The starting design is a nanobody with no well-defined position on its target, an IclR-ED domain-containing protein from Halobacteria. All structures and outcomes here are computed, so experiments might tell a different story.

Target: MAAGDDIPIGNHTYMHWTSLGKAILAHLSSARRSEIIDQHGLPRGTKRTLTNRNELEDELELIRQQGYATDDEEHLRGVRGVAVPIFDSDQNVVSSIGITGPRTRFQSSYVSKMLKTLEYAKNEIEVQSQYYR

Starting nanobody: QVQLVESGGGLVQAGGSLRLSCGASGTDGNPNRMGWYRQASGKQRELVASINDEERTHYADSVKGRFTISRDNAKNTVYLQMNSLKPEDTAVYYCKALQKTEDGRLSYWGQGTQVTVSS

Modelled complex:
């Protein structure tokens, strides 16, 4: 998922619904985040969707500090996800990578294993982008 | 009805310590995540520290090494030990609890407790 210009398309997917989107939103400027939210709103996808701006901002602060985002059935019931942001050499967020799957698989031990995998992949992507940029 | 009650705030000299407590009542078991936020006058509320139901913790960079969050699940209480306090730590400190249920997610906030650190 690319940063900065992500706009919901197709199946009405919004950035605040997913770990992928929230990982990007957390690292956008406050002004850019406000622009996106003002333009698209915070539509509800499930009963767990963050639809209140202040609650979303609290979640994004946690994501910034812990380094990853989670989707706890906020897009689809029965589905969880975890994602990490990808930065360019200037430390601007440019995309995210993540894993989604059935809620029953996403126990805390599995999430911890996936985070290690995602951090390894993130490092490889960020190193490679420096060589080609 | 869920209630979060903070205590332990007050006036303290720079370099001193305070311990904040937040007791939760009316929840369905222990909350999935509890945390401390603070809001200085004229500023946005910011996350200070959080602890989940596996006792994994996170701290804002500005307090790391000085503050410690812990929880006592038997008392349904979260604590923030604040050491080496600085005037910039002056704020209203709020307890937050996040409870995830089969039908959604619920957040609860306490009323806040004032911490004032004098020079």
């Amino acid at each position: 998922m690319a940063a900065g210009d992500d706009i919901p398309i197709g199946n009405h997917t919004y950035m605040h619904w997913t770990s992928l989107g929230k990982a990007i939103l957390a690292h956008l400027s406050s002004a850019r985040r406000s622009e996106i939210i003002d333009q698209h709103g915070l539509p509800r996808g499930t009963k767990r969707t963050l639809t209140n701006r202040n609650e979303l901002e609290d979640e994004l602060e946690l994501i910034r500090q812990q380094g990853y985002a989670t989707d706890d059935e906020e897009h689809l019931r029965g589905v969880r996800g975890v994602a990490v942001p990808i930065f360019d050499s200037d430390q601007n967020v440019v995309s995210s990578i993540g894993i989604t799957g059935p809620r029953t698989r996403f126990q805390s031990s599995y999430v911890s294993k996936m985070l290690k995998t995602l951090e390894y992949a993130k490092n490889e992507i960020e190193v490679q982008s420096q060589y080609y940029r | 009805q869920v209630q979060l009650v903070e205590s332990g705030g007050g006036l303290v000299q720079a370099g001193g310590s305070l311990r904040l407590s937040c007791g939760a009542s009316g929840t369905d078991g222990n909350p999935n995540r509890m945390g401390w936020y603070r809001q200085a006058s004229g500023k946005q509320r910011e996350l200070v520290a959080s602890i989940n139901d596996e006792e994994r913790t996170h701290y804002a960079d500005s307090v790391k090494g000085r503050f410690t969050i812990s929880r006592d699940n038997a008392k349904n209480t979260v604590y923030l030990q604040m050491n080496s306090l600085k005037p910039e730590d002056t704020a209203v400190y709020y307890c937050k609890a996040l409870q995830k249920t089969e039908d959604g997610r619920l957040s609860y906030w306490g009323q806040g407790t004032q911490v004032t650190v004098s020079s």

Residues are numbered sequentially along each chain, not by an antibody scheme.

## Serine at 104

What does serine in place of Gly104 do in the binder's CDR3 loop? Predicted binding is about the same. The serine only grazes target Lys47 and Arg48, and the starting design remains the reference, the best so far, on which each variant is built.

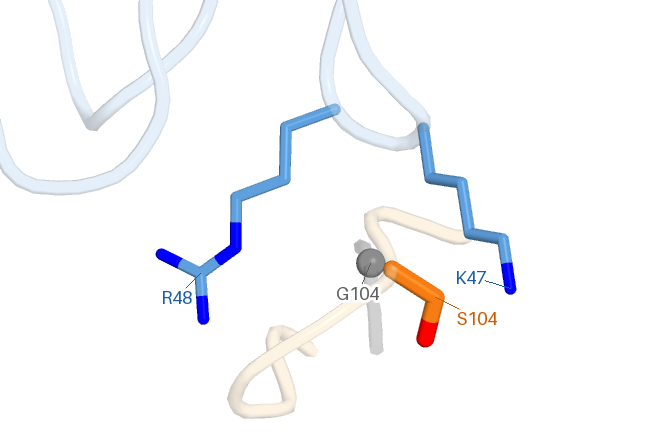
Serine (orange) in place of Gly104 (gray), with target Lys47 and Arg48 (blue). The close-ups each come from a single predicted structure, whose polar contacts are dashed; only those that persist from model to model count as bonds in the text.

## Proline at 103

How about proline in place of neighbouring Asp103? Predicted binding is weaker. Proline removes a charge and restricts the backbone, but neither design docks clearly enough to show which matters.

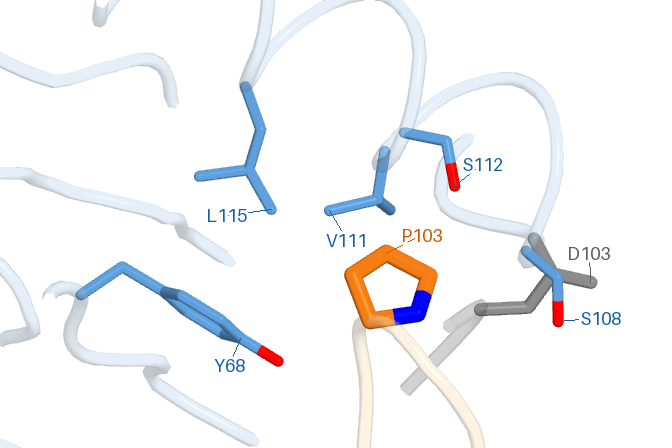
Proline in place of Asp103, old binder overlaid on the new pose, with target Tyr68 and Ser108.

## Arginine at 96

Does arginine in place of Lys96, also in CDR3, make a difference? It weakens predicted binding. The positive charge is kept, and with the placement still uncertain, no contact explains the loss.

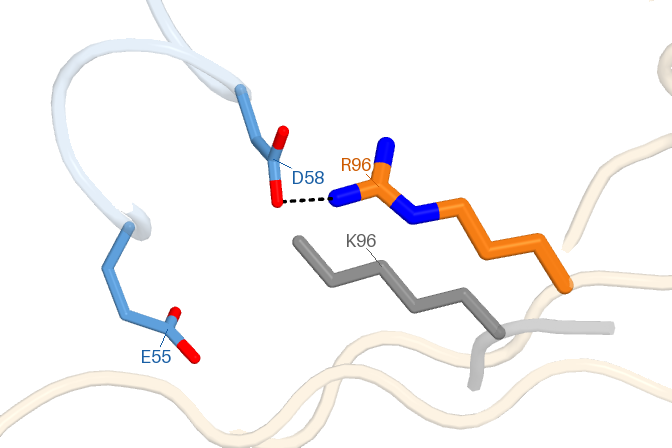
Arginine in place of Lys96, with target Glu55 and Asp58.

## Arginine at 102

What follows from arginine in place of Glu102? Binding is predicted to be weaker. Reversing this CDR3 charge leaves the nanobody without a settled site.

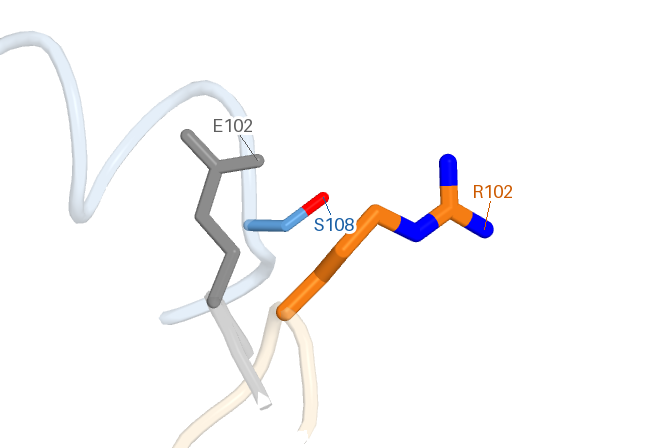
Arginine in place of Glu102, old binder overlaid on the new pose, with target Ser108.

## Glycine at 33

What about glycine in place of Arg33, in CDR1? Predicted binding weakens. A long, charged side chain disappears, though neither structure is reliable enough to identify a lost partner.

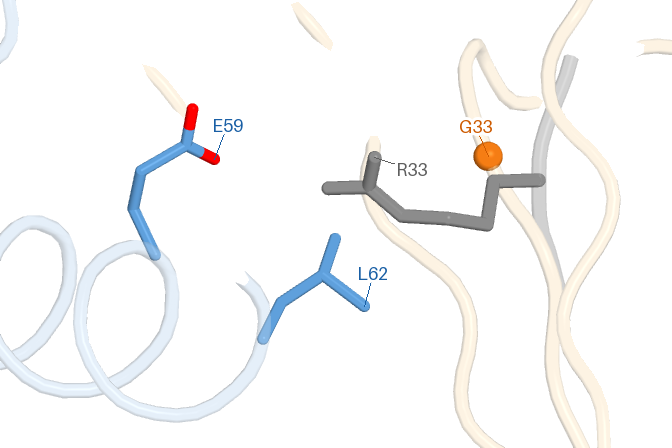
Glycine in place of Arg33, with target Glu59 and Leu62.

## Leucine at 104

How does leucine in place of Gly104 fare? Its predicted binding is weaker. No dependable interface emerges, but since serine is tolerated here, bulk or hydrophobicity may be the difficulty.

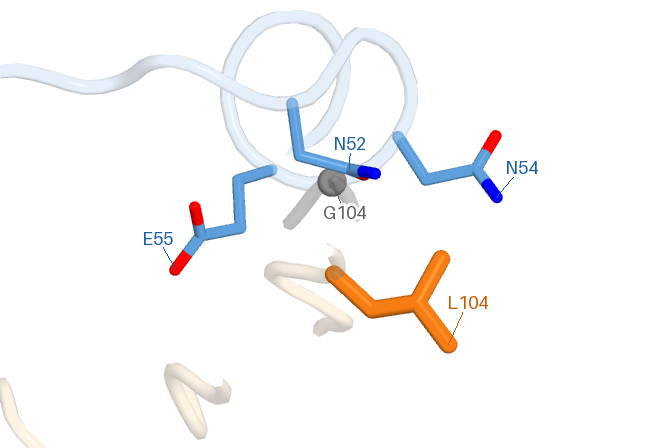
Leucine in place of Gly104, old binder overlaid on the new pose, with target Asn52 and Glu55.

## Tyrosine at 103

What happens with tyrosine in place of Asp103? The prediction is weaker binding, again without clear docking. Like proline, tyrosine removes the charge, but the cause remains unresolved.

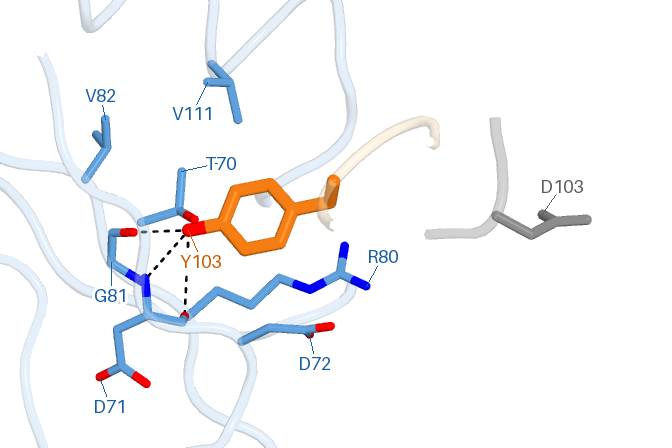
Tyrosine in place of Asp103, old binder overlaid on the new pose, with target Asp72 and Arg80.

## Positions 104 and 105

What comes of lysine in place of Gly104 with glutamate in place of Arg105? Together they weaken predicted binding. The placement stays uncertain, and neither CDR3 replacement can be blamed alone.

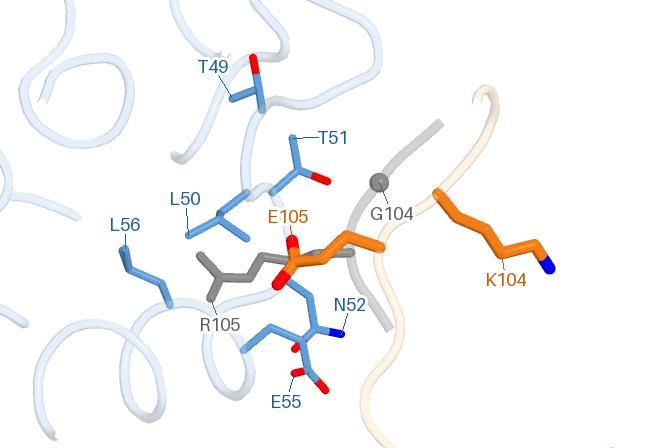
Lysine and glutamate in place of Gly104 and Arg105, old binder overlaid on the new pose, with target Leu50 and Glu55.

## Tyrosine at 105

And tyrosine in place of Arg105? Predicted binding is weaker than for the starting design, still the reference. A ring replaces a charge, with no trustworthy contacts to interpret.

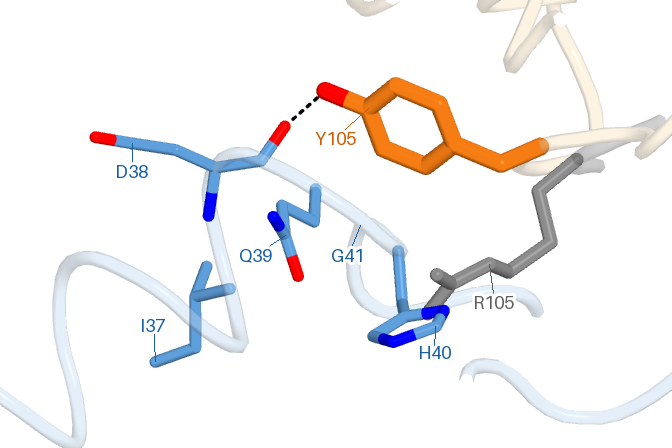
Tyrosine in place of Arg105, old binder overlaid on the new pose, with target Asp38 and His40.

## Leucine at 100

What does leucine in place of Lys100 do in CDR3? Predicted binding is far stronger. The previously unplaced nanobody now docks, with Leu100 resting against target Arg48. Lysine may have repelled that arginine, whereas leucine can lie along its hydrocarbon stem. This variant becomes the reference.

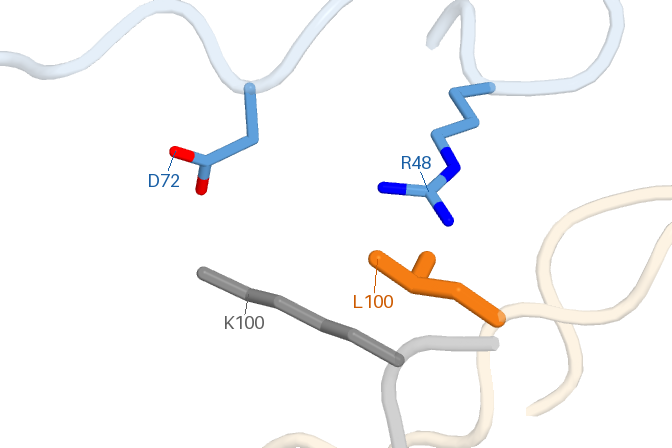
Leucine in place of Lys100, with target Arg48 and Asp72.

## Aspartate at 54

Does aspartate in place of Glu54, in CDR2, matter? Yes, predicted binding is stronger. Glutamate forms a salt bridge with target Arg80, while the shorter aspartate sits against target Ser108. Elsewhere, binder Glu102 gains a salt bridge to target Arg77, and binder Arg56 loses its hydrogen bond to target Tyr68. The trade appears favorable overall, and Asp54 joins Leu100 in the reference.

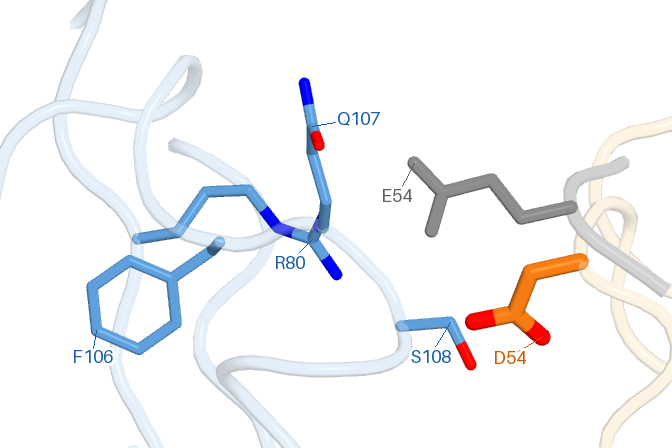
Aspartate in place of Glu54, with target Arg80 and Ser108.

## Positions 56 and 101

What of methionine in place of Arg56 in CDR2, with arginine in place of Thr101 in CDR3? Predicted binding becomes far weaker. Arg56 hydrogen-bonds to target Ser108, whereas methionine merely brushes target Tyr68 and Ser112. Position 101 goes from light contact with target Arg48 to a backbone hydrogen bond. Binder Arg105 gains a salt bridge to target Asp72, but Glu102 loses its bridge to target Arg77. The losses seem to dominate, and either replacement could be responsible.

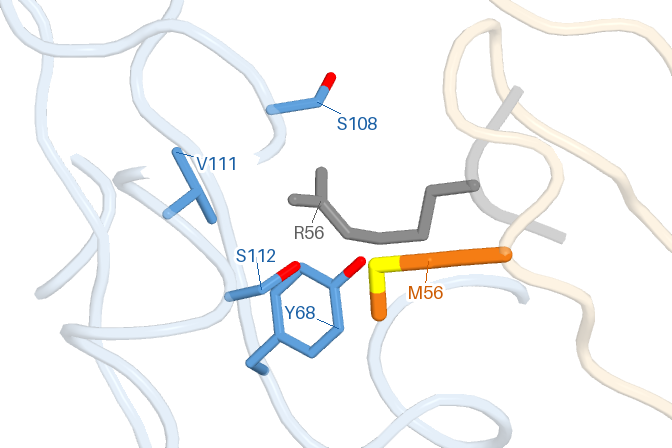
Methionine in place of Arg56, with target Tyr68, Ser108 and Ser112.

## Aspartate at 32

How does CDR1 take aspartate in place of Asn32? The variant is predicted to bind more weakly. Neither residue touches the target consistently, yet binder Glu102 loses its salt bridge to target Arg77, suggesting an indirect effect.

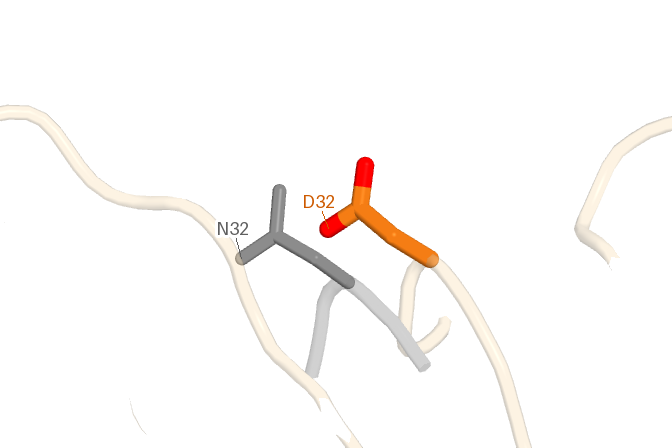
Aspartate in place of Asn32, with no target residue near enough to draw.

## Positions 33 and 104

What results from lysine in place of Arg33 and arginine in place of Gly104? Predicted binding is much weaker, and the defined docking is lost. In the reference, Arg33 forms a salt bridge with target Glu59 and leans on Leu62, while Gly104 skims target Lys47 and Arg48. Lysine may lack arginine's reach, or the new arginine may be repelled by that basic pair; this variant cannot separate the two.

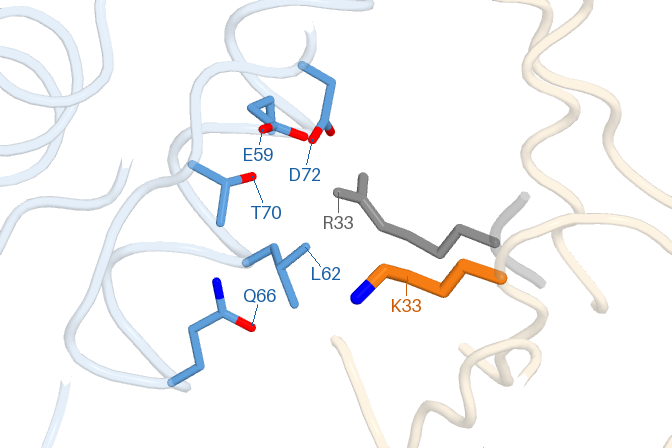
Lysine in place of Arg33, with target Glu59 and Leu62.

## Positions 100 and 103

What about glutamine in place of Leu100 with asparagine in place of Asp103? Predicted binding hardly changes, although the nanobody shifts. Leucine lies against target Arg48 and Asp72; glutamine lies against Lys47 and Arg48, hydrogen-bonding to the latter. Position 103 trades a glancing contact with target Lys47 for a backbone hydrogen bond to Thr51, and binder Arg105 bonds backbone to backbone with target Thr49.

Against that, binder Asp53 and Arg105 approach like charges on target Asp72 and Arg48, respectively. Binder Leu47 loses its hold on target Glu61, and Glu102 its salt bridge to target Arg77. Gains and losses apparently cancel, and the reference stands.

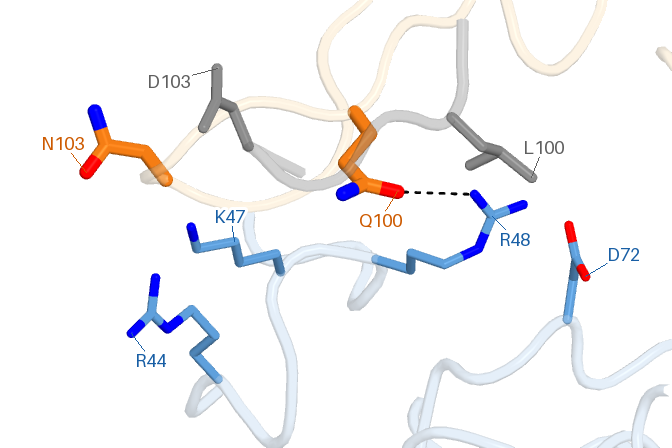
Glutamine and asparagine in place of Leu100 and Asp103, with target Lys47, Arg48 and Asp72.

## Lysine at 58

What does lysine in place of His58 do in CDR2? It greatly weakens predicted binding. Histidine nestles against target Gln66 and Tyr68 and hydrogen-bonds to both, whereas the lysine variant has no reliable placement. A long, charged side chain may fit this neutral patch poorly.

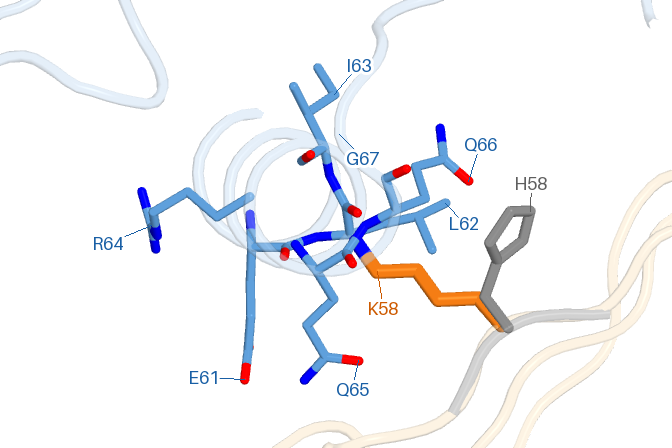
Lysine in place of His58, overlaid on the earlier pose, with target Gln65 and Gln66.

## Positions 58 and 104

And serine in place of both His58 and Gly104? Predicted binding strengthens, making this the reference. Ser58 gives up histidine's hydrogen bonds for one to target Gln65, and fits against Gln65 and Gln66. Binder Arg56 now rests on target Tyr68, and binder Ala60 gains a backbone hydrogen bond to Gln65. Ser104, like glycine, only skims target Lys47 and Arg48. The contacts suggest a closer fit around position 58, but neither replacement is tested alone in this background.

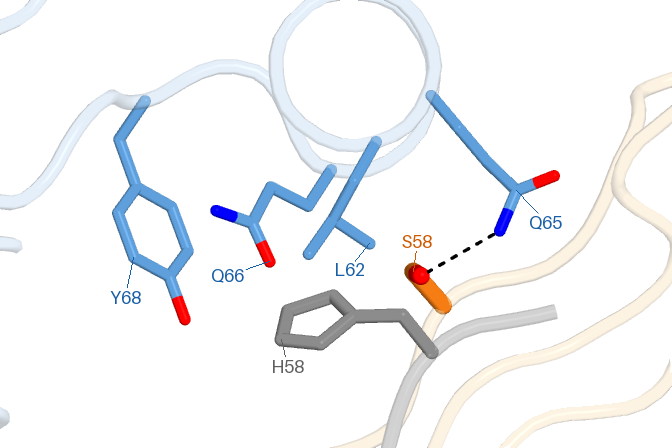
Serine in place of His58, with target Gln65, Gln66 and Tyr68.

## What the target wants

The best design overall carries Asp54, Ser58, Leu100 and Ser104, with a well-defined interface and far stronger predicted binding than the start.

Its sequence: QVQLVESGGGLVQAGGSLRLSCGASGTDGNPNRMGWYRQASGKQRELVASINDDERTSYADSVKGRFTISRDNAKNTVYLQMNSLKPEDTAVYYCKALQLTEDSRLSYWGQGTQVTVSS

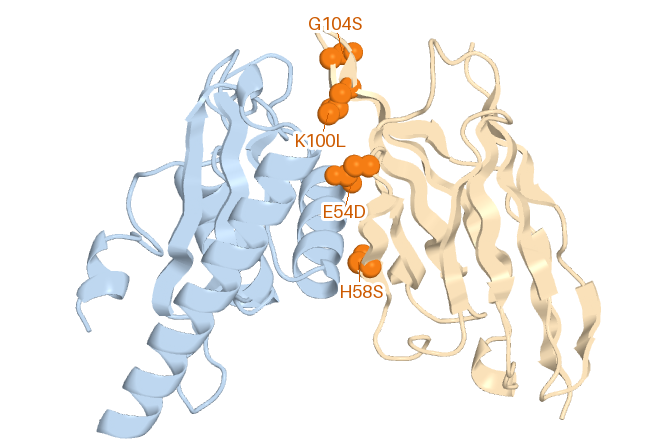
The final complex, target pale blue and binder pale orange, with side chains that differ from the start as orange spheres.

The predictions favor positive side chains facing the target's acidic helix: binder Arg33 pairs with Glu59, framework Arg45 with Asp58, Lys96 with Glu55 and Asp58, and Arg105 with Glu59 and loop residue Glu74. Further along that helix, the binder's hydrophobic Leu47 covers Glu61, Leu62 and Gln65, while small, polar Ser58 bonds to Gln65. Binder Asp54 and Arg56 supply hydrogen bonds to target Ser108 and Ser112, with the shorter acid preferred at 54.

At the target's basic loops, the predictions favor an uncharged binder residue at 100 against Arg48 and glutamate at 102 for Arg77. They argue against lysine at 58 or 100, aspartate at 32, and probably bulky residues at 104. They also favor keeping Arg33, Arg56, Lys96 and Arg105: every variant replacing one, some alongside other changes, has weaker predicted binding, even when the charge is preserved.